# Fitting a minibinder around a phenylalanine on a RelE/ParE toxin

A phenylalanine stands out from a glycine-rich helix face on our target, a type II toxin-antitoxin system RelE/ParE family toxin from Candidatus Shapirobacteria. Against it sits a helical minibinder of 72 residues. Every structure and binding outcome here comes from computation, not experiment.

Target sequence: MPKWEVVYFQSARGEKFVKSFIDEQSLKAKGKYVGMIGFLSEYGPFLTERYTKKIRHDLYEIRITGREQLRVPYTVRGNKIILLHAFKKKTQKVPPKEIQVALSRLMTLNAH

Starting binder: DEDEELAYLLAFALKYGSERVREAAETFFRAVVSDEDDPDESDRRLIRYFARVYEANGGNPDALIESFLRSR

Folding the sequences together gives this model.
């Protein structure tokens, strides 16, 4: 299986929103995140369908269970897995605005 | 059940995985078994499912978990 490179989406100003969000999380949540990223990089985005969810065409999310209920939407370009957004799921349903942020960033990548 | 499916992944990764896969599984599971947090029902369920699967595959889940707690 080819090696997958996990990278952050960067705004036009170079902002790495996912990195900033994760850096503020608890040590437990960070550890779960790091481990899950390791799985993603070794198994790839398609072999992790059991631990990810397809949201839209070209848009998936990593689900990190536990108290924090973290979600990390991502897309795939070549051998790169691009982390688009990160948020806490505070209700039973993912708020539509969180998905819209991820879609907006995806559209930015597609404009090229 | 997502917790049960994840427990299966962790147990098989720790028992049979390549070095990189085992490292990812160890990193994740160490976070799960951390003793510094309040009880987390999702983590408790994951640990229970993990122990069952790991033991069924010839592992010793209690020894493994104890080793992670000592090395934190």

That phenylalanine is the target's Phe39, and its neighbours Gly31, Gly35 and Gly38 leave room for the binder's second helix to lie close. The binder's first helix reaches target Tyr51, while an acidic loop and the third helix face target Lys28, Lys32 and Arg67. Each mutant is compared with the parent sequence, meaning the best design so far.

## Mutant 1: p.Glu5Gly + p.Asp43Gly

What this pair does, basically, is sharply reduce predicted binding. In the parent, binder Glu5 only grazes target Arg50 and Tyr51, while binder Asp43 forms salt bridges with target Lys28 and Lys32. The mutant cannot be placed reliably. Lost charge pairing and glycine's tendency to loosen helices may both contribute, and the parent stays.

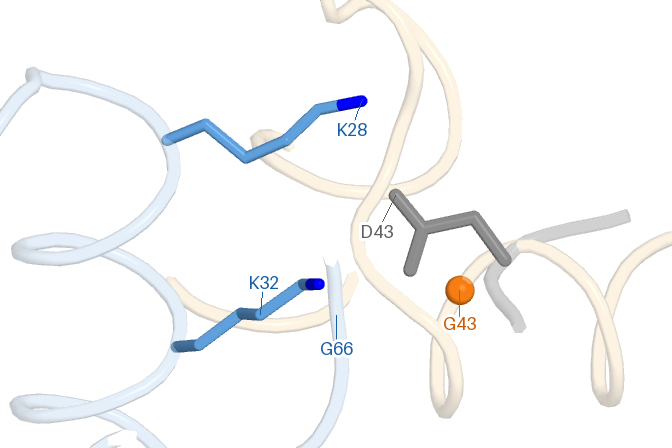
Binder p.Asp43Gly laid onto the parent's pose near target Lys28, Lys32 and Gly66, with the old side chain gray, the new residue orange and the target blue. In every panel, a dashed line is a polar contact in that particular model; a bond that most other predictions lack is treated as absent in the text.

## Mutant 2: p.Ala24Ile + p.Phe28Tyr

Predicted affinity after these second-helix substitutions is about unchanged. Binder Ile24 keeps alanine's contacts with target Gly38 and Phe39 and adds Gly35 and Glu42. Binder Tyr28 still lies against target Lys32 and Gly35, but also reaches Met36 and hydrogen-bonds to Thr65, including its backbone. The richer contacts do not explain the flat result, and the pair is not carried forward.

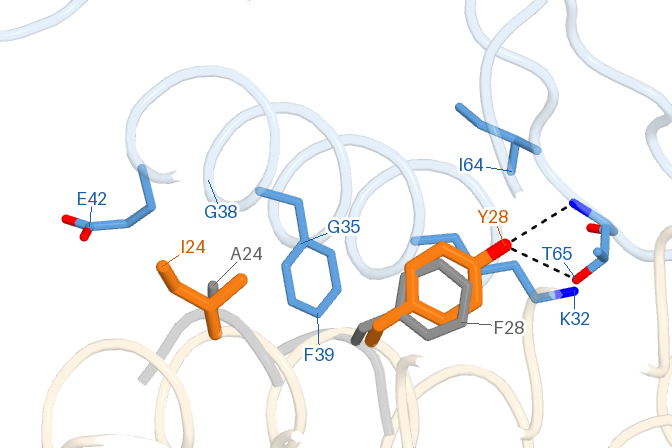
Binder p.Phe28Tyr and p.Ala24Ile among target Lys32, Gly35, Gly38, Phe39 and Thr65.

## Mutant 3: p.Leu10Ile + p.Ser34Ala

In the model, this variant looks like neither a better nor a worse binder than the parent sequence. Binder Leu10 rests on target Phe39, which the β-branched isoleucine only brushes. Binder position 34 hardly reaches target Lys28 as either serine or alanine. These contacts seem to have some slack, and the parent stays.

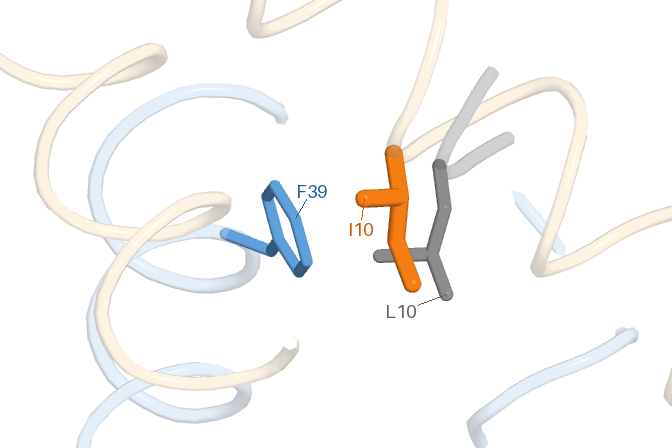
Binder p.Leu10Ile beside target Phe39.

## Mutant 4: p.Glu5Ala + p.Phe28Tyr

This combination appears to improve predicted binding. Where glutamate skimmed the surface, binder Ala5 settles against target Tyr51 and makes a backbone hydrogen bond to it. Binder Tyr28 again adds target Met36 and hydrogen bonds to Thr65, while binder Glu2 and Leu6 gain packing on target Arg63 and Thr65, respectively.

A small, helix-friendly alanine may let the first helix sit closer. Tyr28 brought no net gain alongside Ile24, but neither substitution is tested alone, so the credit stays with the pair. Both enter the parent sequence.

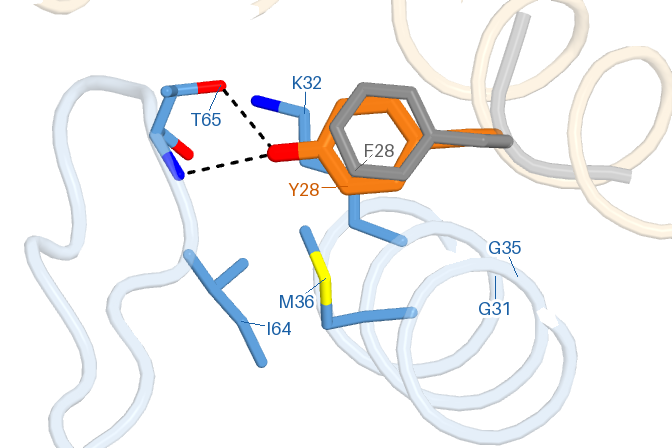
Binder p.Phe28Tyr with target Lys32, Gly35, Met36, Ile64 and Thr65.

## Mutant 5: p.Asp3Asn + p.Ala24Asn

Judged against the parent sequence, these substitutions confer diminished predicted binding. Binder position 3 remains at the fringe of target Thr65. Binder Asn24 keeps the packing on target Gly38 and Phe39 and hydrogen-bonds to the Gly38 backbone. Salt bridges appear elsewhere, but binder Glu2 and Val21 lose packing on target Arg63 and Glu42, respectively. Burying a polar amide may cost more than its hydrogen bond returns. Neither change is kept.

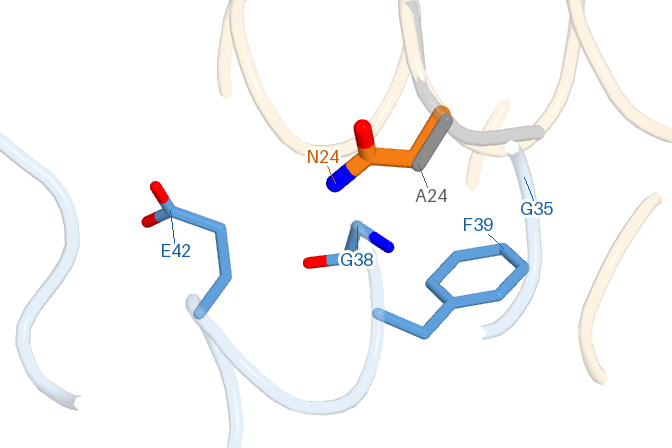
Binder p.Ala24Asn opposite target Gly35, Gly38, Phe39 and Glu42.

## Mutant 6: p.Leu46Ile + p.Glu55Arg

Once these third-helix substitutions are made, the binder is expected to grip the target more tightly than its parent does. Binder Leu46 scarcely reaches target Thr65, whereas Ile46 packs against it, perhaps because branching nearer the backbone suits that spacing. Binder position 55 has no lasting target contact either way, although its charge reversal could act indirectly. Both are carried forward.

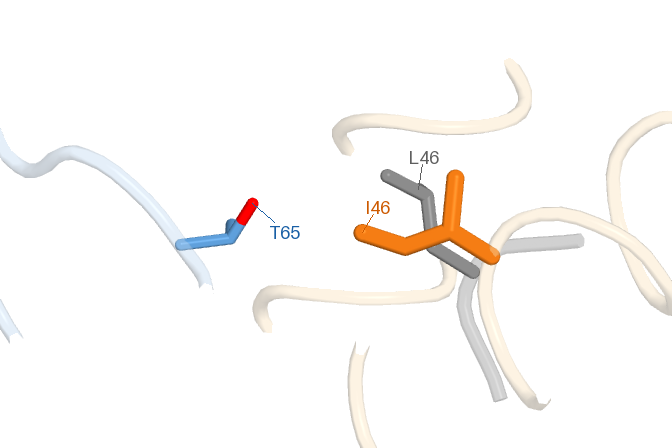
Binder p.Leu46Ile next to target Thr65.

## Mutant 7: p.Thr27Ile + p.Asp37Glu

What these substitutions do, basically, is leave predicted binding as it was. Binder Ile27 covers the same target patch as threonine: Gly31, Val34 and Gly35. In the binder's loop, the longer Glu37 stays on target Lys28 and adds a hydrogen bond to target Ser26, which may be worth little in competition with water. The parent stays.

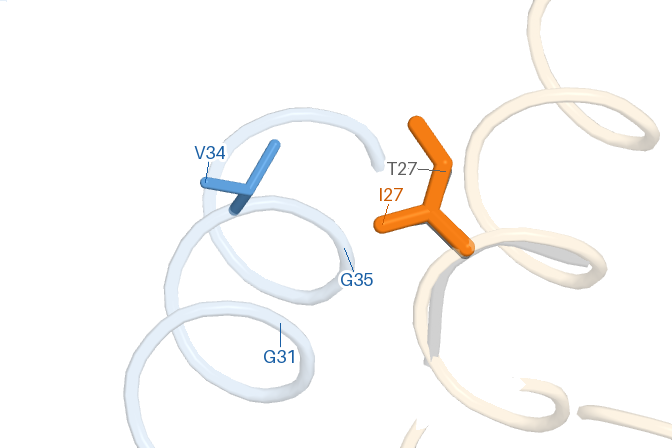
Binder p.Thr27Ile over target Gly31, Val34 and Gly35.

## Mutant 8: p.Tyr28Met + p.Ser34Asp

As modelled, this variant looks like a worse binder than the parent sequence. Binder Met28 still covers target Lys32, Gly35 and Met36, but has no hydroxyl to hydrogen-bond with Thr65. Binder Leu6 and Ile46 also lose that threonine, suggesting a wider loosening around the target loop. Binder Asp34 turns a glancing contact with target Lys28 into a backbone hydrogen bond, yet neither this nor gains at target Tyr51 and Arg67 compensate. The pair is dropped.

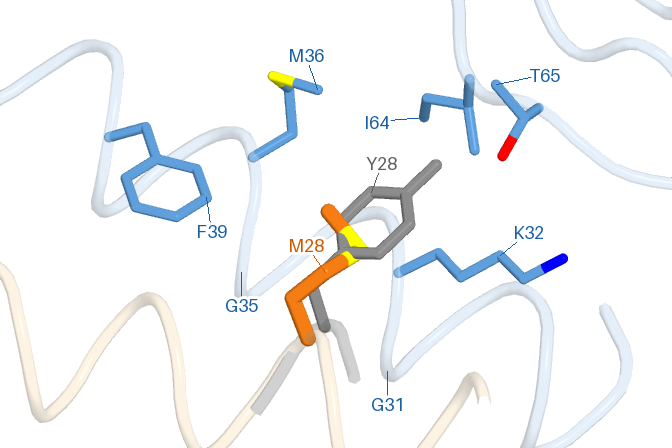
Binder p.Tyr28Met with target Lys32, Gly35, Met36 and Thr65.

## Mutant 9: p.Glu2Leu + p.Glu36Pro

This pair appears to improve computed binding. Binder position 2 gives up its salt bridge with target Arg63 and, as leucine, lies against target Tyr51 and Thr65. In the binder's loop, Pro36 loses a marginal contact with target Leu27, and binder Asp38 gains a salt bridge to target Arg67.

Nonpolar packing may be worth more than an ion pair at the helix tip, and proline may steady the loop, but the effects cannot be separated. Both join the parent sequence.

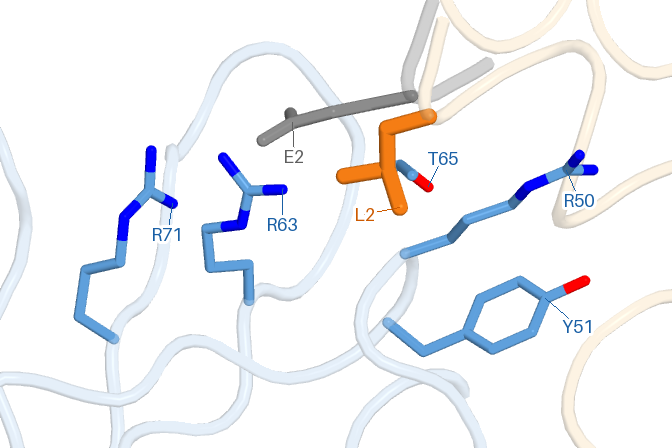
Binder p.Glu2Leu among target Arg50, Tyr51, Arg63, Thr65 and Arg71.

## Mutant 10: p.Leu6Ile + p.Phe12Asn

Judged against the parent sequence, these first-helix substitutions confer essentially no change in predicted binding. Binder Ile6 keeps target Thr65 and picks up Tyr51, while binder Leu2 leaves that tyrosine for target Arg63 and Gln69. This reads as a redistribution of packing. Binder position 12 makes no persistent target contact before or after, and the parent stays.

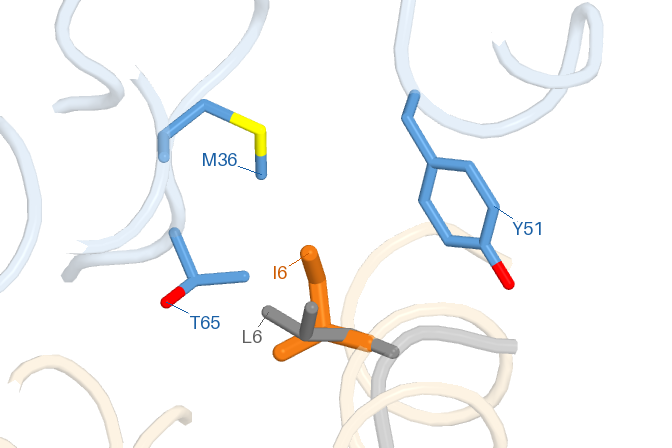
Binder p.Leu6Ile near target Met36, Tyr51 and Thr65.

## Mutant 11: p.Leu6Ile + p.Arg20Ile

With these substitutions made, the binder is predicted to grip far more loosely than its parent. In the parent, binder Leu6 touches target Thr65. Binder Arg20, early in the second helix, lies along target Met1 and Pro2, hydrogen-bonds to the Met1 backbone and forms a salt bridge with target Glu42. Isoleucine offers neither that reach nor that charge, and no dependable complex emerges. Since Ile6 was tolerated in mutant 10, suspicion falls on losing the arginine, though it is not isolated. Neither change is kept.

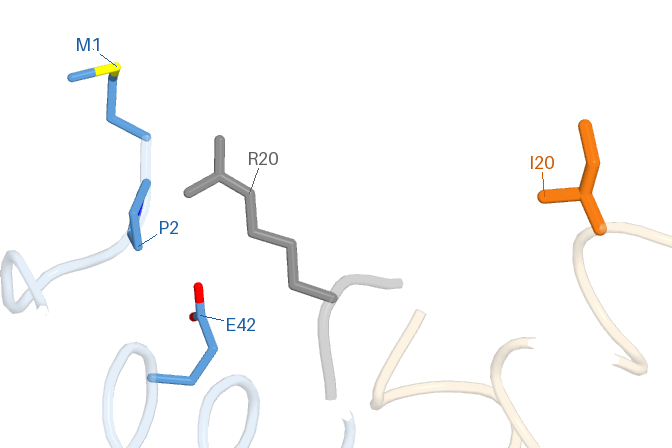
Binder p.Arg20Ile laid onto the parent's pose beside target Met1, Pro2 and Glu42.

## Mutant 12: p.Leu10Ile + p.Arg20Ile

What this pairing does is cut predicted binding severely. It alters binder Leu10, on target Phe39, and again removes the binder's arginine from target Met1 and Glu42, leaving the binding mode uncertain. Ile10 was tolerated in mutant 3, which strengthens the inference that Arg20 anchors this end of the interface. The parent stays.

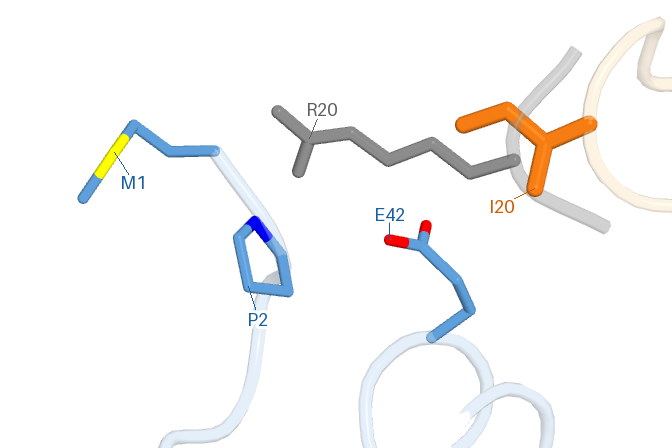
Binder p.Arg20Ile superposed on the parent's pose, with target Met1, Pro2 and Glu42.

## Mutant 13: p.Ala24Glu + p.Ala31Ser

Predicted affinity after these substitutions is greatly reduced. Binder Glu24 still contacts target Gly38 and Phe39, but brings a negative charge close to target Glu42. Binder Ser31 keeps alanine's packing on target Lys28 and Gly31 and adds a hydrogen bond to the Lys28 backbone. Repulsion and partial burial of the carboxylate are plausible causes, although the serine cannot be cleared. Both are discarded.

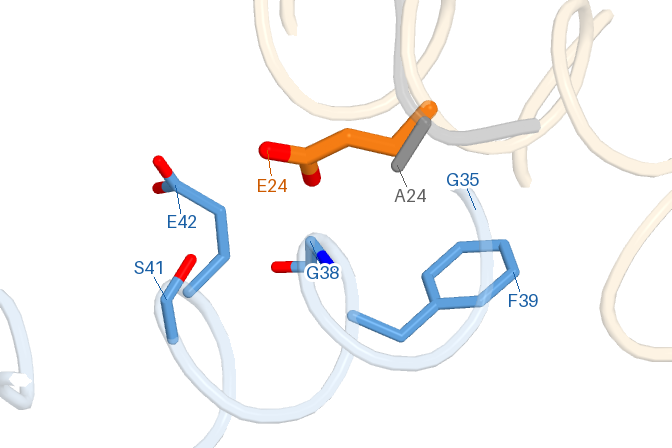
Binder p.Ala24Glu facing target Gly35, Gly38, Phe39, Ser41 and Glu42.

## Mutant 14: p.Tyr28Val + p.Asp38Gln

This variant looks, by computation, like a worse binder than the parent sequence. The short binder Val28 retains target Gly35 and Met36 but loses Lys32 and the hydrogen bonds to Thr65. Neutral binder Gln38 gives up the salt bridge to target Arg67. Both losses involve the same target loop and either could matter. The parent stays.

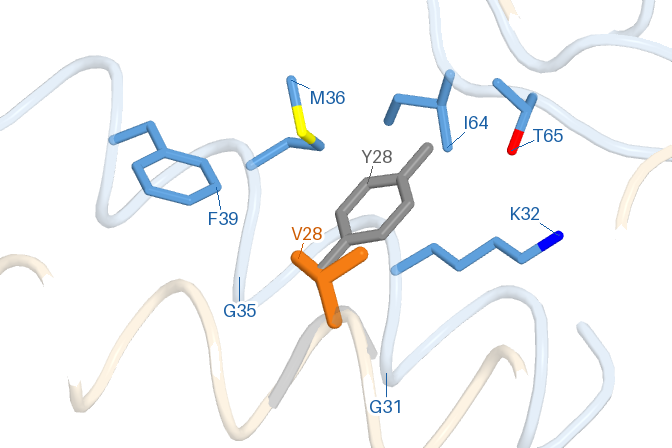
Binder p.Tyr28Val with target Lys32, Gly35, Met36 and Thr65.

## Mutant 15: p.Val21Ala + p.Asn60Asp

These substitutions appear to have no real effect on predicted binding. Binder Ala21 keeps valine's contact with target Tyr43 but no longer reaches Glu42. Binder Ser18 gains a hydrogen bond to that glutamate, possibly offsetting the loss. Binder position 60, in a loop, has no stable target contact in either form. Neither change is adopted.

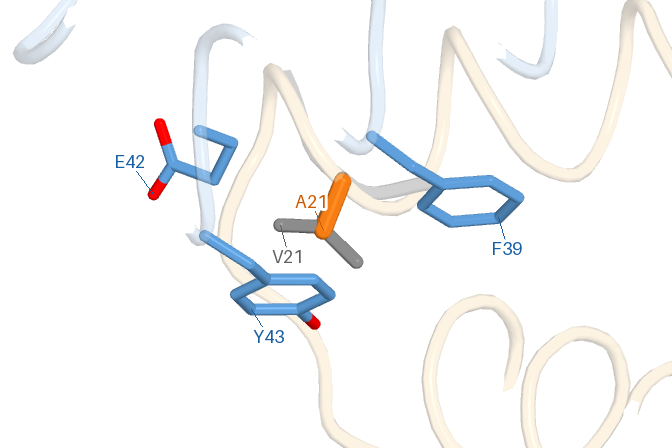
Binder p.Val21Ala near target Phe39, Glu42 and Tyr43.

## Mutant 16: p.Arg20Phe + p.Ala25Ile

Judged against the parent sequence, this pair confers greatly diminished predicted binding, with no trustworthy placement on the target. Phenylalanine cannot reproduce binder Arg20's polar bonds to target Met1 and Glu42. Binder Ala25 sits directly against target Phe39, where isoleucine may be too bulky. Either could account for the result, and the parent stays.

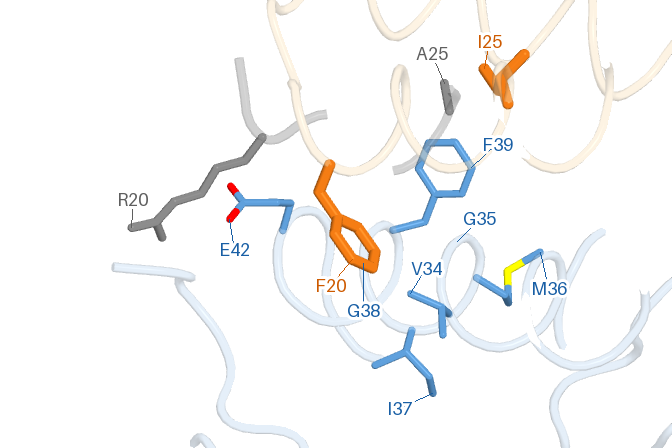
Binder p.Arg20Phe and p.Ala25Ile laid onto the parent's pose along target Gly35, Gly38, Phe39 and Glu42.

## Mutant 17: p.Leu6Ile + p.Tyr16Phe

Once these substitutions are made, the binder is expected to grip about as tightly as its parent. Binder Ile6 again adds target Tyr51 to its Thr65 contact, while binder Leu2 trades that tyrosine for target Arg63, apparently an even exchange. Binder position 16 has no lasting target contact with or without its hydroxyl. The parent is retained.

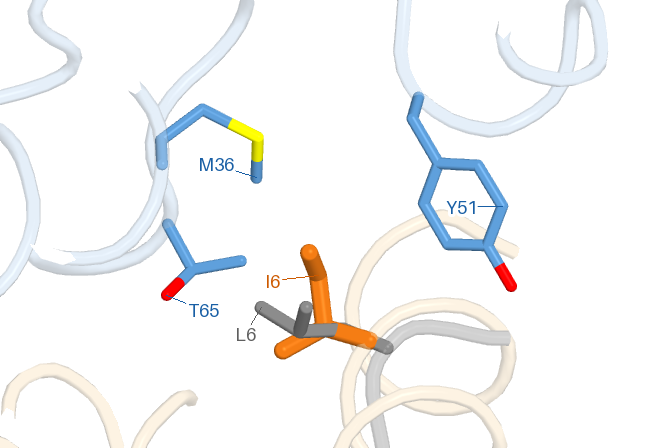
Binder p.Leu6Ile alongside target Met36, Tyr51 and Thr65.

## Mutant 18: p.Leu10Gln + p.Asp43Gly

What these substitutions do, basically, is weaken predicted binding drastically. A polar glutamine replaces binder Leu10 against target Phe39, and binder Asp43 no longer supplies a charge for target Lys28 and Lys32. No reliable pose results. This echoes mutant 1, but Gly43 has a potentially damaging companion both times, so its own share is uncertain. Neither is kept.

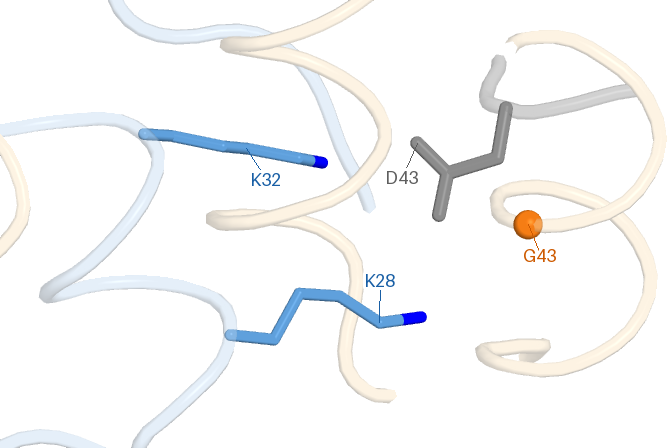
Binder p.Asp43Gly laid onto the parent's pose near target Lys28 and Lys32.

## The resulting design and what the target wants

The best design is mutant 9, which carries p.Glu2Leu + p.Glu5Ala + p.Phe28Tyr + p.Glu36Pro + p.Leu46Ile + p.Glu55Arg relative to the start. Its interface is confidently modelled, and its predicted binding is far better than the starting binder's.

Final binder: DLDEALAYLLAFALKYGSERVREAAETYFRAVVSDPDDPDESDRRIIRYFARVYRANGGNPDALIESFLRSR

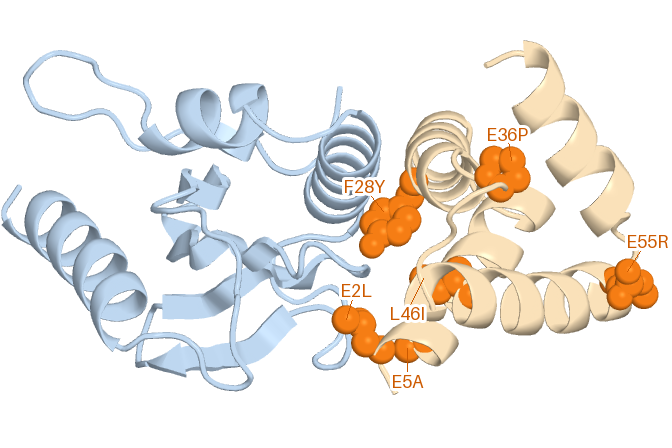
The whole final complex, with the target pale blue, the binder pale orange and side chains that differ from the start as orange spheres.

The predictions favor a nonpolar collar around target Phe39, built from binder Leu9, Leu10, Ala13, Ala24 and Ala25. They also favor packing around target Tyr51 and Thr65, from binder Leu2, a small Ala5, leucine or isoleucine at position 6, and Ile46. At binder position 28, tyrosine supplies both a ring for the target's glycine-rich helix and a hydroxyl for its Thr65.

Around this core, the favored designs keep complementary charges: binder Arg20 for target Glu42 and the N-terminal backbone, and binder Asp38, Asp40 and Asp43 for the target's basic patch of Lys28, Lys32 and Arg67. Binder positions 12, 16, 21, 27 and 60 tolerate the substitutions tried.

Because substitutions always come in pairs here, the cautions are inferences. On the binder, the predictions argue against nonpolar replacements for Arg20, polar or especially acidic residues at 24, nonaromatic residues at 28 and glycine at 43, and more tentatively against bulk at 25 or polarity at 10.